# Sequence changes in a nanobody against ferrous iron transport protein A

An arginine on a helix is the most distinctive feature of this site: a long, positively charged side chain beside a largely nonpolar surface. The target is ferrous iron transport protein A from Verrucomicrobia bacterium ADurb.Bin122, and the binder is a nanobody. Both are numbered sequentially along the chains shown.

Target sequence: MTTPTSAPSVLAGQPVGTRVRITAIDLPPDILQRLLEMGLAIGAECIVVRYAPLGDPLQIRVRGSNLAIRRSEAACIHVAAAS

Starting nanobody sequence: QVQLQESGGGLVMTGGSLRLSCAVSGRTSSVKIMAWFRQAPGKEREFVSGMGLVEGRTYSADSVKDRFTISRDKTKNTVYLQMNSLKPEDTAVYYCAAATLPFLSPTKDPEDYDYWGQGTQVTVSS

Computed backbone of the complex, before any changes:
Amino acid sequence: MTTPTSAPSVLAGQPVGTRVRITAIDLPPDILQRLLEMGLAIGAECIVVRYAPLGDPLQIRVRGSNLAIRRSEAACIHVAAAS
Amino acid sequence: QVQLQESGGGLVMTGGSLRLSCAVSGRTSSVKIMAWFRQAPGKEREFVSGMGLVEGRTYSADSVKDRFTISRDKTKNTVYLQMNSLKPEDTAVYYCAAATLPFLSPTKDPEDYDYWGQGTQVTVSS
């Protein structure tokens, strides 16, 4: 089944419950280092858990741990759907 | 459940120093971020300084970053705010706050903090 979708290629705006894989990260070095420490390297998978009531931040789960990410940061994290 | 108790406030002259303490009790392992906020009369509560407890990263408001230092004593479950070169505009009630959800980037928004202490008064006289 094929969905004609404009689903974003970035983490920001991914639907709750979506499992995605990181394909690229365009963030400053200190923030990138923290992402890597949390296990969010290129190729890693995460699940979108929820958005705060105003849509920012979003909470993701990676390797069993939760992390809050600002929507502006998530817009700089490129993703693809994970199977 | 997490409980926070501030201490160390008081009256100090301009140019002086104080060290605030925040004792953390209860489910202390659930706390991921500690921060200090302050509220002067007639003003909104504002961020002062914060620390991620897993990695030890600190961050501070621009107005205090050269004068105030947040630190932690892991053995006592206590977080400190060392305040140097105090000015009258630093007069406020200082609050300790804790969050159980880690953030990728430092959070300065009071709404992101789950637990709050009762506050301690700092008064800087000229």

The arginine is target Arg34. Nearby lie target Ile31, Leu35 and Met38, strand residues Gln59 and Asn66 to Ile69, and a second arginine, Arg70. In the starting design, CDR2 residue Glu55 forms a salt bridge with Arg34, while Arg57 brings a like charge close to it. CDR3 supplies the rest: Leu101, Phe103 and Leu104 pack on the target, Pro102 and Leu104 pair with the Ala68 backbone, Ser105 hydrogen-bonds to Glu73, and Thr107 and Asp112 engage Arg70.

Structures and outcomes here are both computed; no binding has been measured. Each variant is compared with the working design, the best-ranked sequence so far.

## 1. p.Arg57Tyr, p.Leu101His and p.Phe103Leu

The variant with p.Arg57Tyr in CDR2 and p.Leu101His and p.Phe103Leu in CDR3 ranks far lower than the starting design, which remains the working design. Leu101 packs on target Gln59, Asn66 and Ala68; Phe103 covers Pro57, Ala68 and Arg70, and its backbone hydrogen-bonds to Arg34. The variant's placement is too uncertain to read new contacts. Histidine is more polar than leucine, which may suit the Ala68 surface less well.

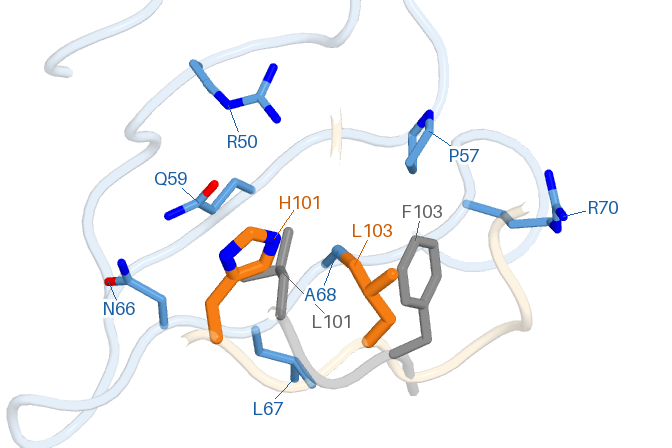
Close-up of p.Leu101His and p.Phe103Leu, old side chains gray and new ones orange, with target residues including Pro57, Gln59, Asn66 and Ala68 in blue. Each close-up shows one of several predicted models, with close polar atoms joined by dashes; the text follows the consensus of the predictions, so the two can differ.

## 2. p.Leu101Tyr, p.Pro102Asp and p.Thr107Gln

With p.Leu101Tyr, p.Pro102Asp and p.Thr107Gln, all in CDR3, predicted binding is weaker, and the working design stands. Pro102 pairs backbone to backbone with target Ala68, and Thr107 hydrogen-bonds to Arg70. Whether the variant keeps these contacts is unclear, since its modelled position is unreliable. One possible cost is the charge that aspartate brings to a spot held by a nonpolar proline.

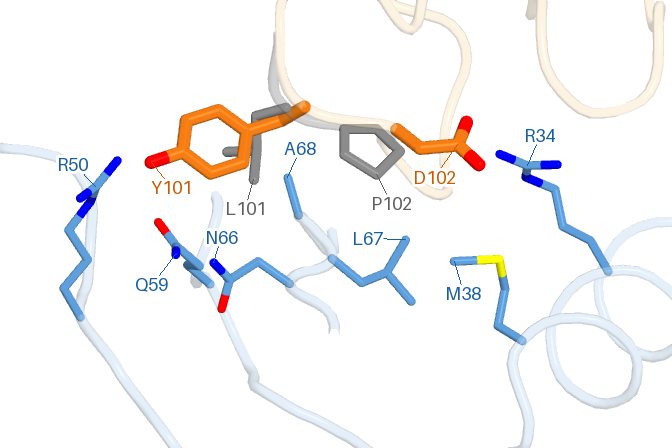
Close-up of p.Leu101Tyr and p.Pro102Asp, with the variant laid onto the earlier design's pose and target residues including Arg34, Met38, Asn66 and Ala68 drawn.

## 3. p.Gly52Ser, p.Leu101Val and p.Asp109Arg

Combining p.Gly52Ser in CDR2 with p.Leu101Val and p.Asp109Arg in CDR3 gives a variant that ranks far higher, and all three mutations enter the working design. Val101 keeps the packing of Leu101 and adds target Leu67. Asp109 has no steady contact, whereas Arg109 forms a salt bridge with Asp56, hydrogen-bonds to its backbone and packs on Arg70 despite the like charge. Position 52 touches nothing steadily before or after. The opposite charges of Arg109 and Asp56 plausibly help, but the three mutations are not separated.

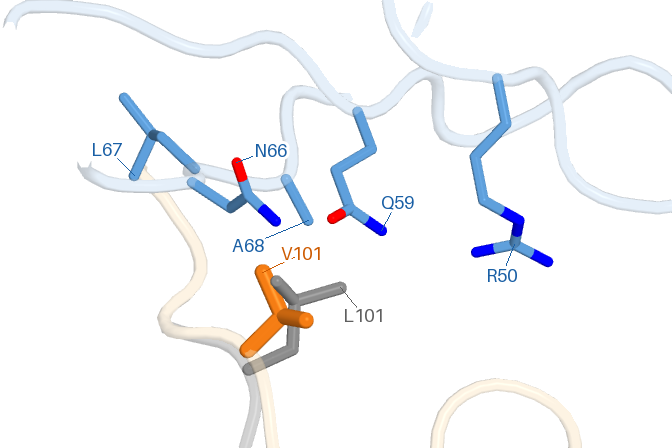
Close-up of p.Leu101Val with target residues Arg50, Gln59, Asn66, Leu67 and Ala68 drawn.

## 4. p.Ile33Thr, p.Glu55Phe and p.Arg57Ser

Predicted affinity is essentially unchanged by p.Ile33Thr in CDR1 with p.Glu55Phe and p.Arg57Ser in CDR2, so none is carried forward. Phe55 gives up the salt bridge with target Arg34 and packs on Arg34, Met38 and Leu67 instead. Ser57 removes the like charge and only grazes Arg34. Pro102 gains packing on Asn66, while Phe103 loses Pro57 and Arg109 loses its packing on Arg70. These gains and losses may roughly cancel. Position 33 has no steady contact either way.

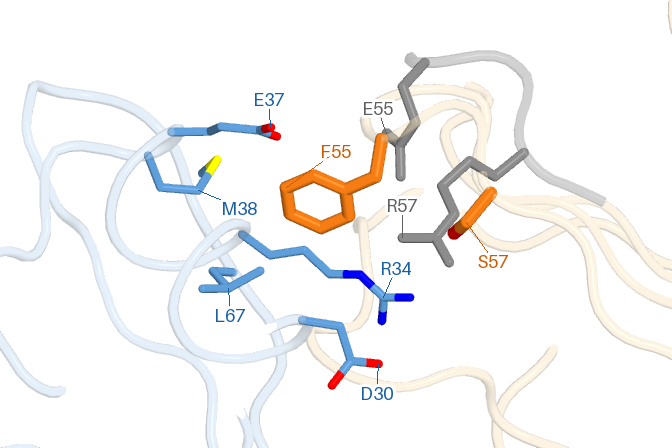
Close-up of p.Glu55Phe and p.Arg57Ser with target residues Asp30, Arg34, Glu37, Met38 and Leu67 drawn.

## 5. p.Arg57Thr, p.Pro102Ser and p.Leu104Tyr

The variant carrying p.Arg57Thr in CDR2 and p.Pro102Ser and p.Leu104Tyr in CDR3 is predicted to weaken binding greatly; the working design is kept. Leu104 packs among target Ile31, Arg34, Leu35, Ile69 and Glu73, and its backbone bonds to Arg34 and Ala68. No dependable placement shows what Tyr104 does there. Tyrosine is larger and more polar than leucine, so it may fit this mostly nonpolar patch poorly.

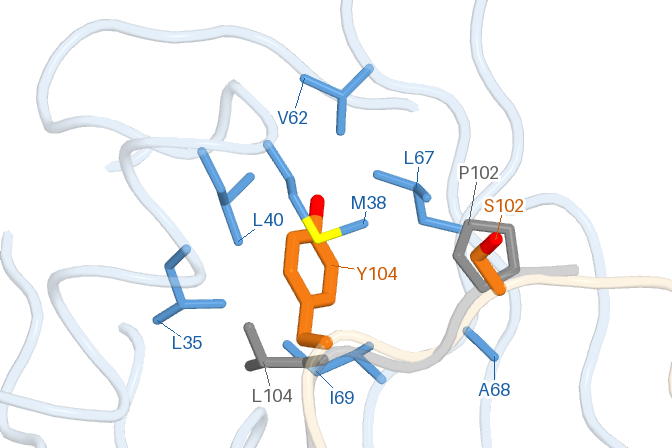
Close-up of p.Pro102Ser and p.Leu104Tyr with target residues including Leu35, Met38, Leu67, Ala68 and Ile69 drawn.

## 6. p.Glu55Phe

Alone, p.Glu55Phe in CDR2 lowers predicted affinity, and Glu55 stays in the working design. The salt bridge with target Arg34 is replaced by packing on Arg34, Glu37 and Met38, and Pro102 gains Asn66. Arg57 is still present here, so the likely problem is that its positive charge near Arg34 is no longer balanced by Glu55.

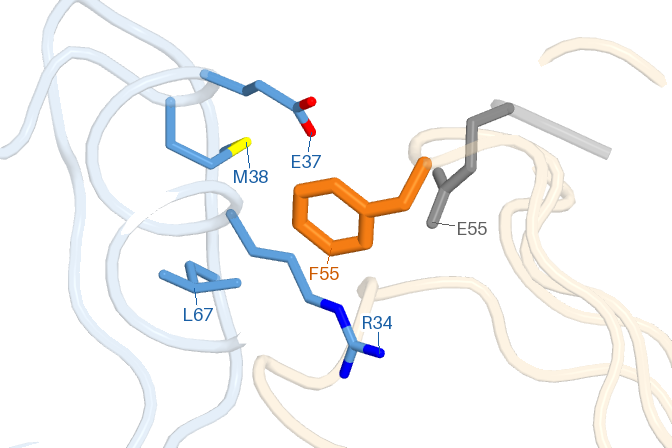
Close-up of p.Glu55Phe with target residues Arg34, Glu37, Met38 and Leu67 drawn.

## 7. p.Phe103Ile, p.Leu104Trp and p.Arg109Gln

Three CDR3 mutations, p.Phe103Ile, p.Leu104Trp and p.Arg109Gln, produce a variant that ranks far lower, leaving the working design as it is. Phe103 packs on target Pro57 and Ala68, Leu104 fills the patch around Leu35 and Ile69, and Arg109 holds Asp56. The variant's own contacts cannot be trusted. Glutamine carries no charge, so loss of the salt bridge with Asp56 is one probable cost.

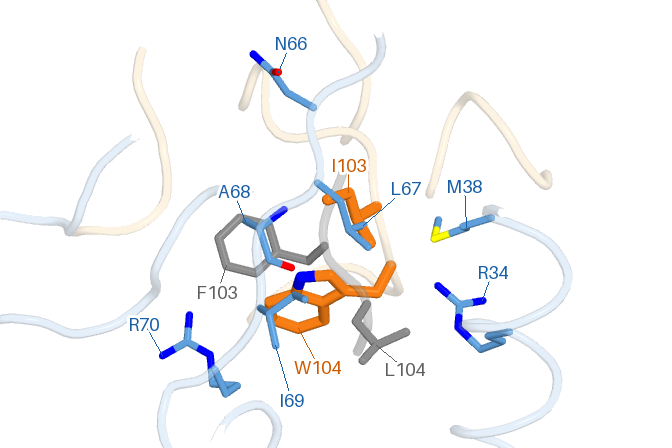
Close-up of p.Phe103Ile and p.Leu104Trp, with the variant laid onto the earlier design's pose and target residues including Arg34, Leu67, Ala68 and Ile69 drawn.

## 8. p.Phe103Leu, p.Leu104Ser and p.Thr107Tyr

For p.Phe103Leu, p.Leu104Ser and p.Thr107Tyr in CDR3, predicted binding is much weaker, and nothing is carried forward. Phe103 and Leu104 provide nonpolar packing against the target, while Thr107 now makes only marginal contact with Arg70. The model does not settle where the replacements sit. Serine is small and polar, so it probably cannot replace leucine's packing on Ile31, Leu35 and Ile69.

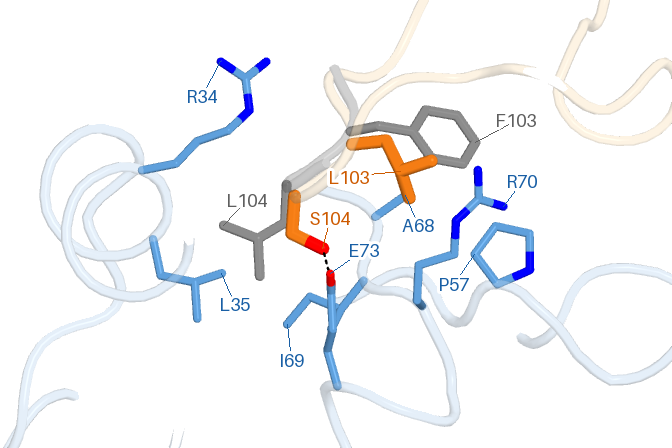
Close-up of p.Phe103Leu and p.Leu104Ser with target residues including Arg34, Leu35, Pro57, Ile69 and Glu73 drawn.

## 9. p.Ser105Gln, p.Thr107Ile and p.Asp112Glu

Predicted affinity falls steeply with p.Ser105Gln, p.Thr107Ile and p.Asp112Glu in CDR3, and the working design is retained. Yet Gln105 keeps the hydrogen bond to target Glu73 and adds packing on Ile31, Glu112 keeps the salt bridge with Arg70, and Ile107 touches Arg70 as lightly as Thr107. The Pro106 backbone even gains a hydrogen bond to Arg70. Elsewhere, Val101 loses Gln59, and Leu104 loses Ile69 and its backbone pairing with Ala68. Those losses may contribute, but the contacts do not fully explain so large a drop.

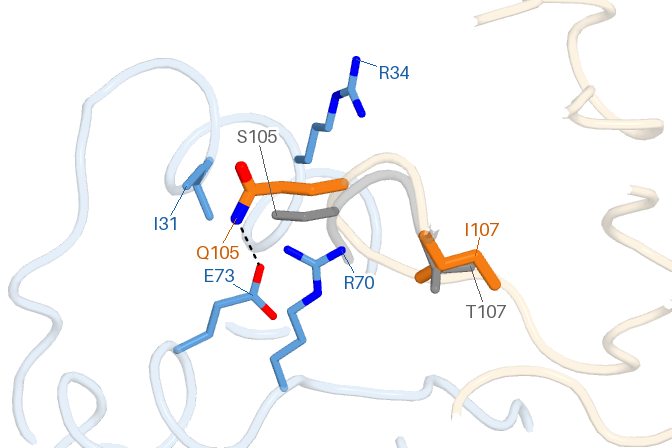
Close-up of p.Ser105Gln and p.Thr107Ile with target residues Ile31, Arg34, Arg70 and Glu73 drawn.

## 10. p.Phe103Tyr, p.Ser105Glu and p.Asp112Ala

The CDR3 variant with p.Phe103Tyr, p.Ser105Glu and p.Asp112Ala ranks far lower, so the working design is unchanged. Ser105 hydrogen-bonds to target Glu73, and Asp112 forms a salt bridge with Arg70. The replacements have no reliable modelled contacts. Glu105 would bring a negative charge towards Glu73, a likely source of repulsion, although the mutations are not tested apart.

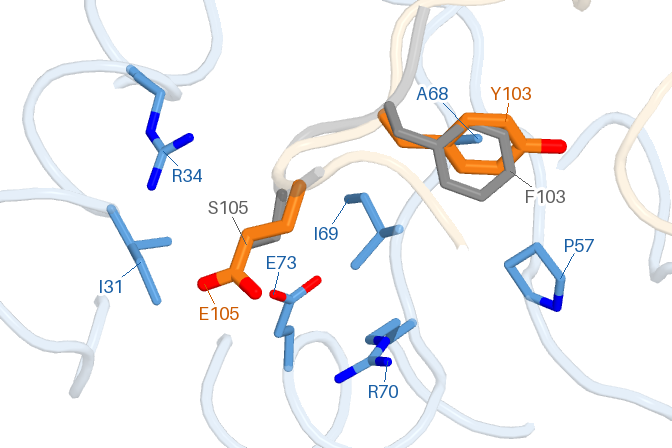
Close-up of p.Phe103Tyr and p.Ser105Glu with target residues including Ile31, Arg34, Pro57, Arg70 and Glu73 drawn.

## 11. p.Val101Asn, p.Phe103Met and p.Leu104Val

Together, p.Val101Asn, p.Phe103Met and p.Leu104Val in CDR3 are predicted to weaken binding severely, and the working design holds. They replace three neighbouring side chains that pack from target Gln59 and Asn66 across Ala68 to Ile31 and Leu35. The resulting arrangement is not predicted with confidence. Valine is smaller than leucine and may leave the patch around position 104 less well filled.

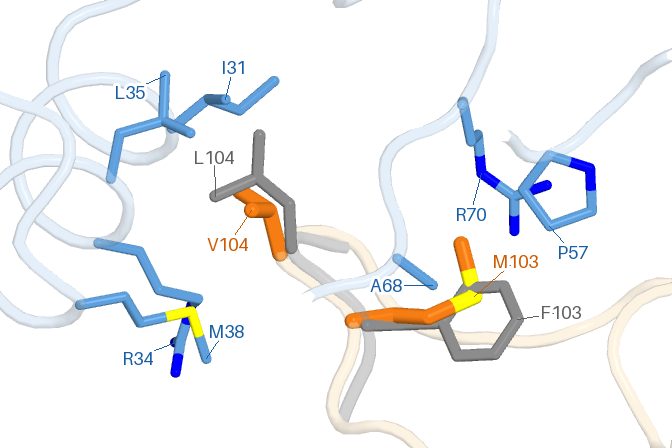
Close-up of p.Phe103Met and p.Leu104Val with target residues including Ile31, Arg34, Leu35, Pro57 and Ala68 drawn.

## 12. p.Val101Met, p.Phe103Met and p.Leu104Pro

A variant with p.Val101Met, p.Phe103Met and p.Leu104Pro, again in CDR3, has far lower predicted affinity and is not adopted. Val101 packs on target Gln59, Asn66, Leu67 and Ala68; Leu104 combines broad packing with backbone bonds to Arg34 and Ala68. What survives of this is uncertain. Proline is smaller than leucine, so it probably covers less of the nonpolar patch.

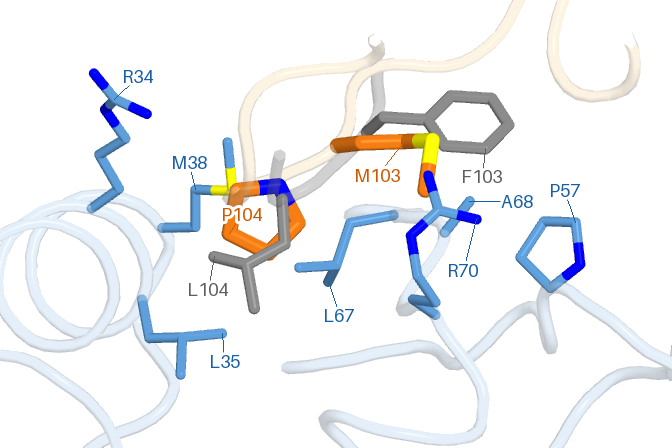
Close-up of p.Phe103Met and p.Leu104Pro with target residues including Arg34, Leu35, Leu67, Ala68 and Arg70 drawn.

## 13. p.Glu55Phe, p.Arg57Ser and p.Tyr113Phe

With p.Glu55Phe and p.Arg57Ser in CDR2 and p.Tyr113Phe in CDR3, the variant ranks higher, and all three mutations join the working design. Phe55 packs on target Arg34 and Met38 in place of the salt bridge, and Ser57 barely reaches Arg34. Pro102 gains Asn66; Arg109 loses its packing on Arg70. Removing Arg57's like charge may make the loss of Glu55 tolerable. Position 113 has no steady contact before or after, so its share is unknown.

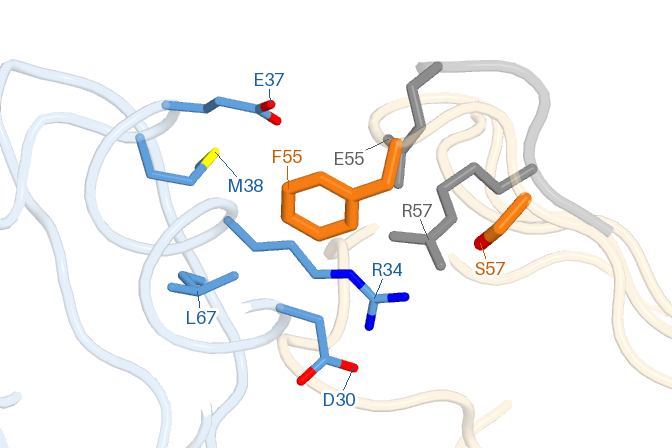
Close-up of p.Glu55Phe and p.Arg57Ser with target residues Asp30, Arg34, Glu37, Met38 and Leu67 drawn.

## 14. p.Pro102Met

The single CDR3 mutation p.Pro102Met is predicted to weaken binding greatly, so Pro102 remains. Its backbone pairing with target Ala68 survives, but packing on Asn66 and Leu67 shifts to Met38 and Leu67, and Phe55 no longer packs on Arg34. The larger methionine may crowd Phe55 near Met38, though these modest contact changes hardly account for the full drop.

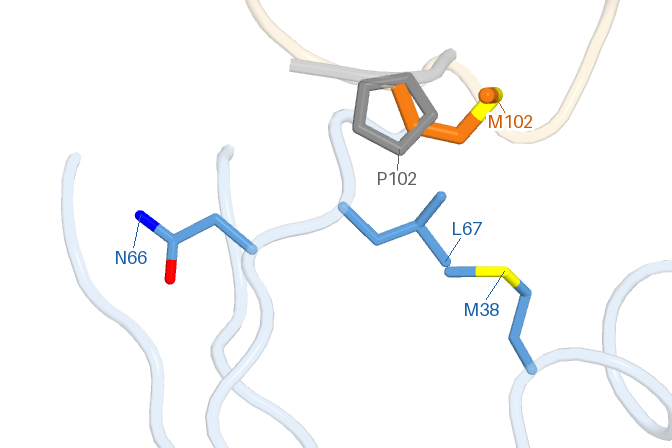
Close-up of p.Pro102Met with target residues Met38, Asn66 and Leu67 drawn.

## 15. p.Leu104Thr

Predicted binding is weaker with p.Leu104Thr in CDR3, and the working design keeps Leu104. Thr104 retains both backbone links, to target Arg34 and Ala68, and gains a hydrogen bond to Glu73. Its packing, however, shrinks to Leu35 and Leu67, losing Ile31, Arg34, Ile69 and Glu73. Phe55 gains Glu37 and Arg109 gains Arg70, while Pro102 loses Asn66. Threonine's smaller, more polar side chain probably gives up too much nonpolar contact.

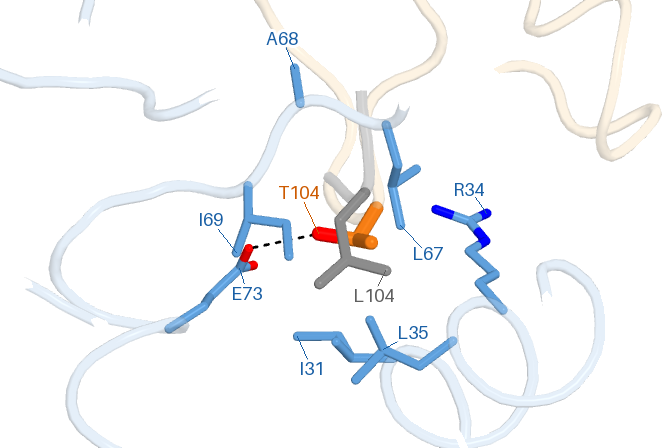
Close-up of p.Leu104Thr with target residues including Ile31, Arg34, Leu35, Leu67 and Ile69 drawn.

## 16. p.Ile33Thr, p.Phe55Gly and p.Lys108Pro

Mutations p.Ile33Thr in CDR1, p.Phe55Gly in CDR2 and p.Lys108Pro in CDR3 together give a far lower rank; none is kept. Gly55 loses the packing on target Arg34 and Met38, as expected of a residue without a side chain. Val101 also loses Leu67, Phe103 loses Pro57 and Ser105 loses its bond to Glu73, although Arg109 regains Arg70. Positions 33 and 108 make no steady contact in either design, so their effects remain unresolved.

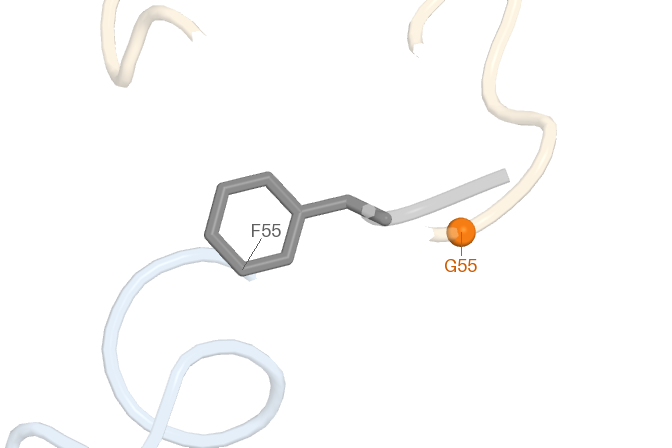
Close-up of p.Phe55Gly, with the old binder laid onto the new pose and no target residue close enough to be drawn.

## 17. p.Phe55Leu, p.Phe103Leu and p.Asp112Asn

The variant with p.Phe55Leu in CDR2 and p.Phe103Leu and p.Asp112Asn in CDR3 shows a large fall in predicted affinity, and the working design persists. Phe55 packs on target Arg34 and Met38, Phe103 on Pro57 and Ala68; Asp112 now only brushes Pro57. The new contacts are not resolved. Leucine is smaller than phenylalanine and lacks its aromatic ring, so both replacements may cover the target less well.

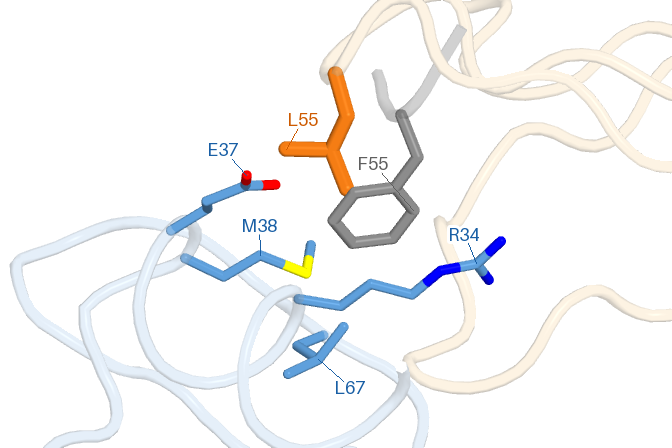
Close-up of p.Phe55Leu with target residues Arg34, Glu37, Met38 and Leu67 drawn.

## 18. p.Phe55Trp, p.Leu104Trp and p.Ser105Asn

Introducing p.Phe55Trp in CDR2 with p.Leu104Trp and p.Ser105Asn in CDR3 makes predicted binding much weaker, and the working design is unaltered. Phe55 packs on target Arg34 and Met38, Leu104 lies among Ile31, Leu35, Leu67 and Ile69, and Ser105 bonds to Glu73. The variant's pose is too doubtful to compare in detail. Tryptophan is much bulkier than leucine and may not fit at position 104.

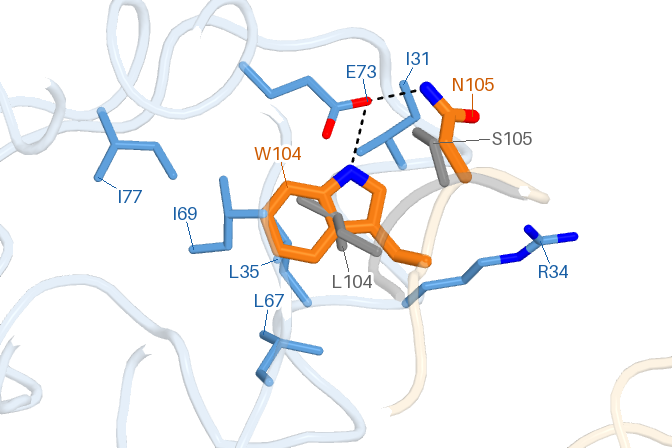
Close-up of p.Leu104Trp and p.Ser105Asn with target residues including Ile31, Arg34, Leu35, Ile69 and Glu73 drawn.

## 19. p.Pro106Asp

The single CDR3 mutation p.Pro106Asp is predicted to strengthen binding, and it enters the working design. Pro106 offers a backbone hydrogen bond to target Arg70; Asp106 instead forms a salt bridge with Arg34. Ser57 also gains a hydrogen bond to Arg34, and Arg109 packs on Arg70 again. The likely reason is simple charge pairing, aspartate's negative charge meeting Arg34's positive one.

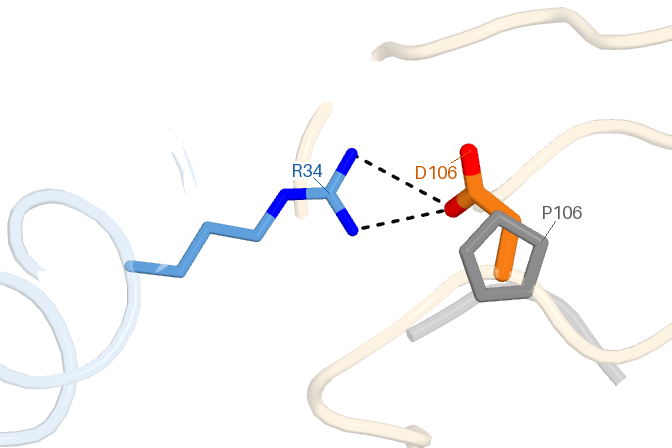
Close-up of p.Pro106Asp with target residue Arg34 drawn.

## The final design

The last working design is the best overall and ranks far higher than the start. It carries p.Gly52Ser, p.Glu55Phe, p.Arg57Ser, p.Leu101Val, p.Pro106Asp, p.Asp109Arg and p.Tyr113Phe, and its interface is predicted with confidence.

Final nanobody sequence: QVQLQESGGGLVMTGGSLRLSCAVSGRTSSVKIMAWFRQAPGKEREFVSGMSLVFGSTYSADSVKDRFTISRDKTKNTVYLQMNSLKPEDTAVYYCAAATVPFLSDTKRPEDFDYWGQGTQVTVSS

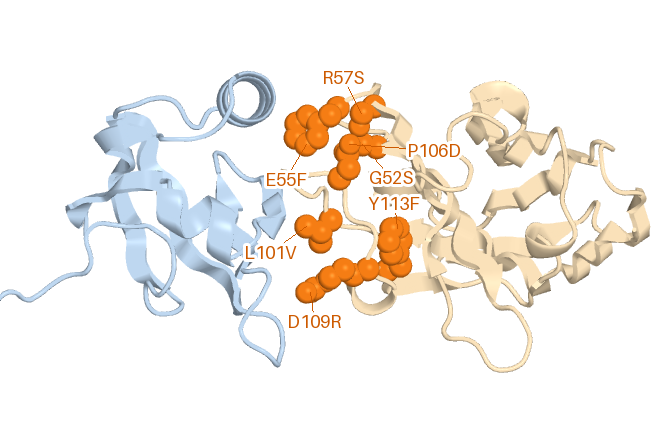
The whole final complex, with the target pale blue, the binder pale orange and the side chains that differ from the start shown as orange spheres.

## What this target wants from a binder

The predictions favor a CDR3 that lays nonpolar side chains across the target's strand and helix, with charges placed to meet its own. Leucine at binder position 104 is the clearest anchor, set among target Ile31, Leu35, Leu67 and Ile69. Threonine alone weakens predicted binding there even with the backbone links intact, and the larger, smaller or more polar replacements all fail in company with other mutations. Proline at 102 is also favored: methionine alone is costly. Valine at 101 suits the surface around Gln59, Asn66, Leu67 and Ala68, though its advantage over leucine is never isolated.

Around target Arg34, the predictions favor a negative charge at 106, the best-supported charge gain. Phenylalanine at 55 works alongside serine at 57, but is unfavorable when Arg57 remains; a positive charge at 57 is therefore best avoided with Phe55. Arginine at 109 is a reasonable match for target Asp56, with its exact contribution unproven.

Phenylalanine at 103, serine at 105 and aspartate at 112 are sensible to keep, the last two for their links to target Glu73 and Arg70. Every change at these positions comes with others, so their individual importance remains uncertain. So do the roles of Ser52 and Phe113, which make no steady contact with the target.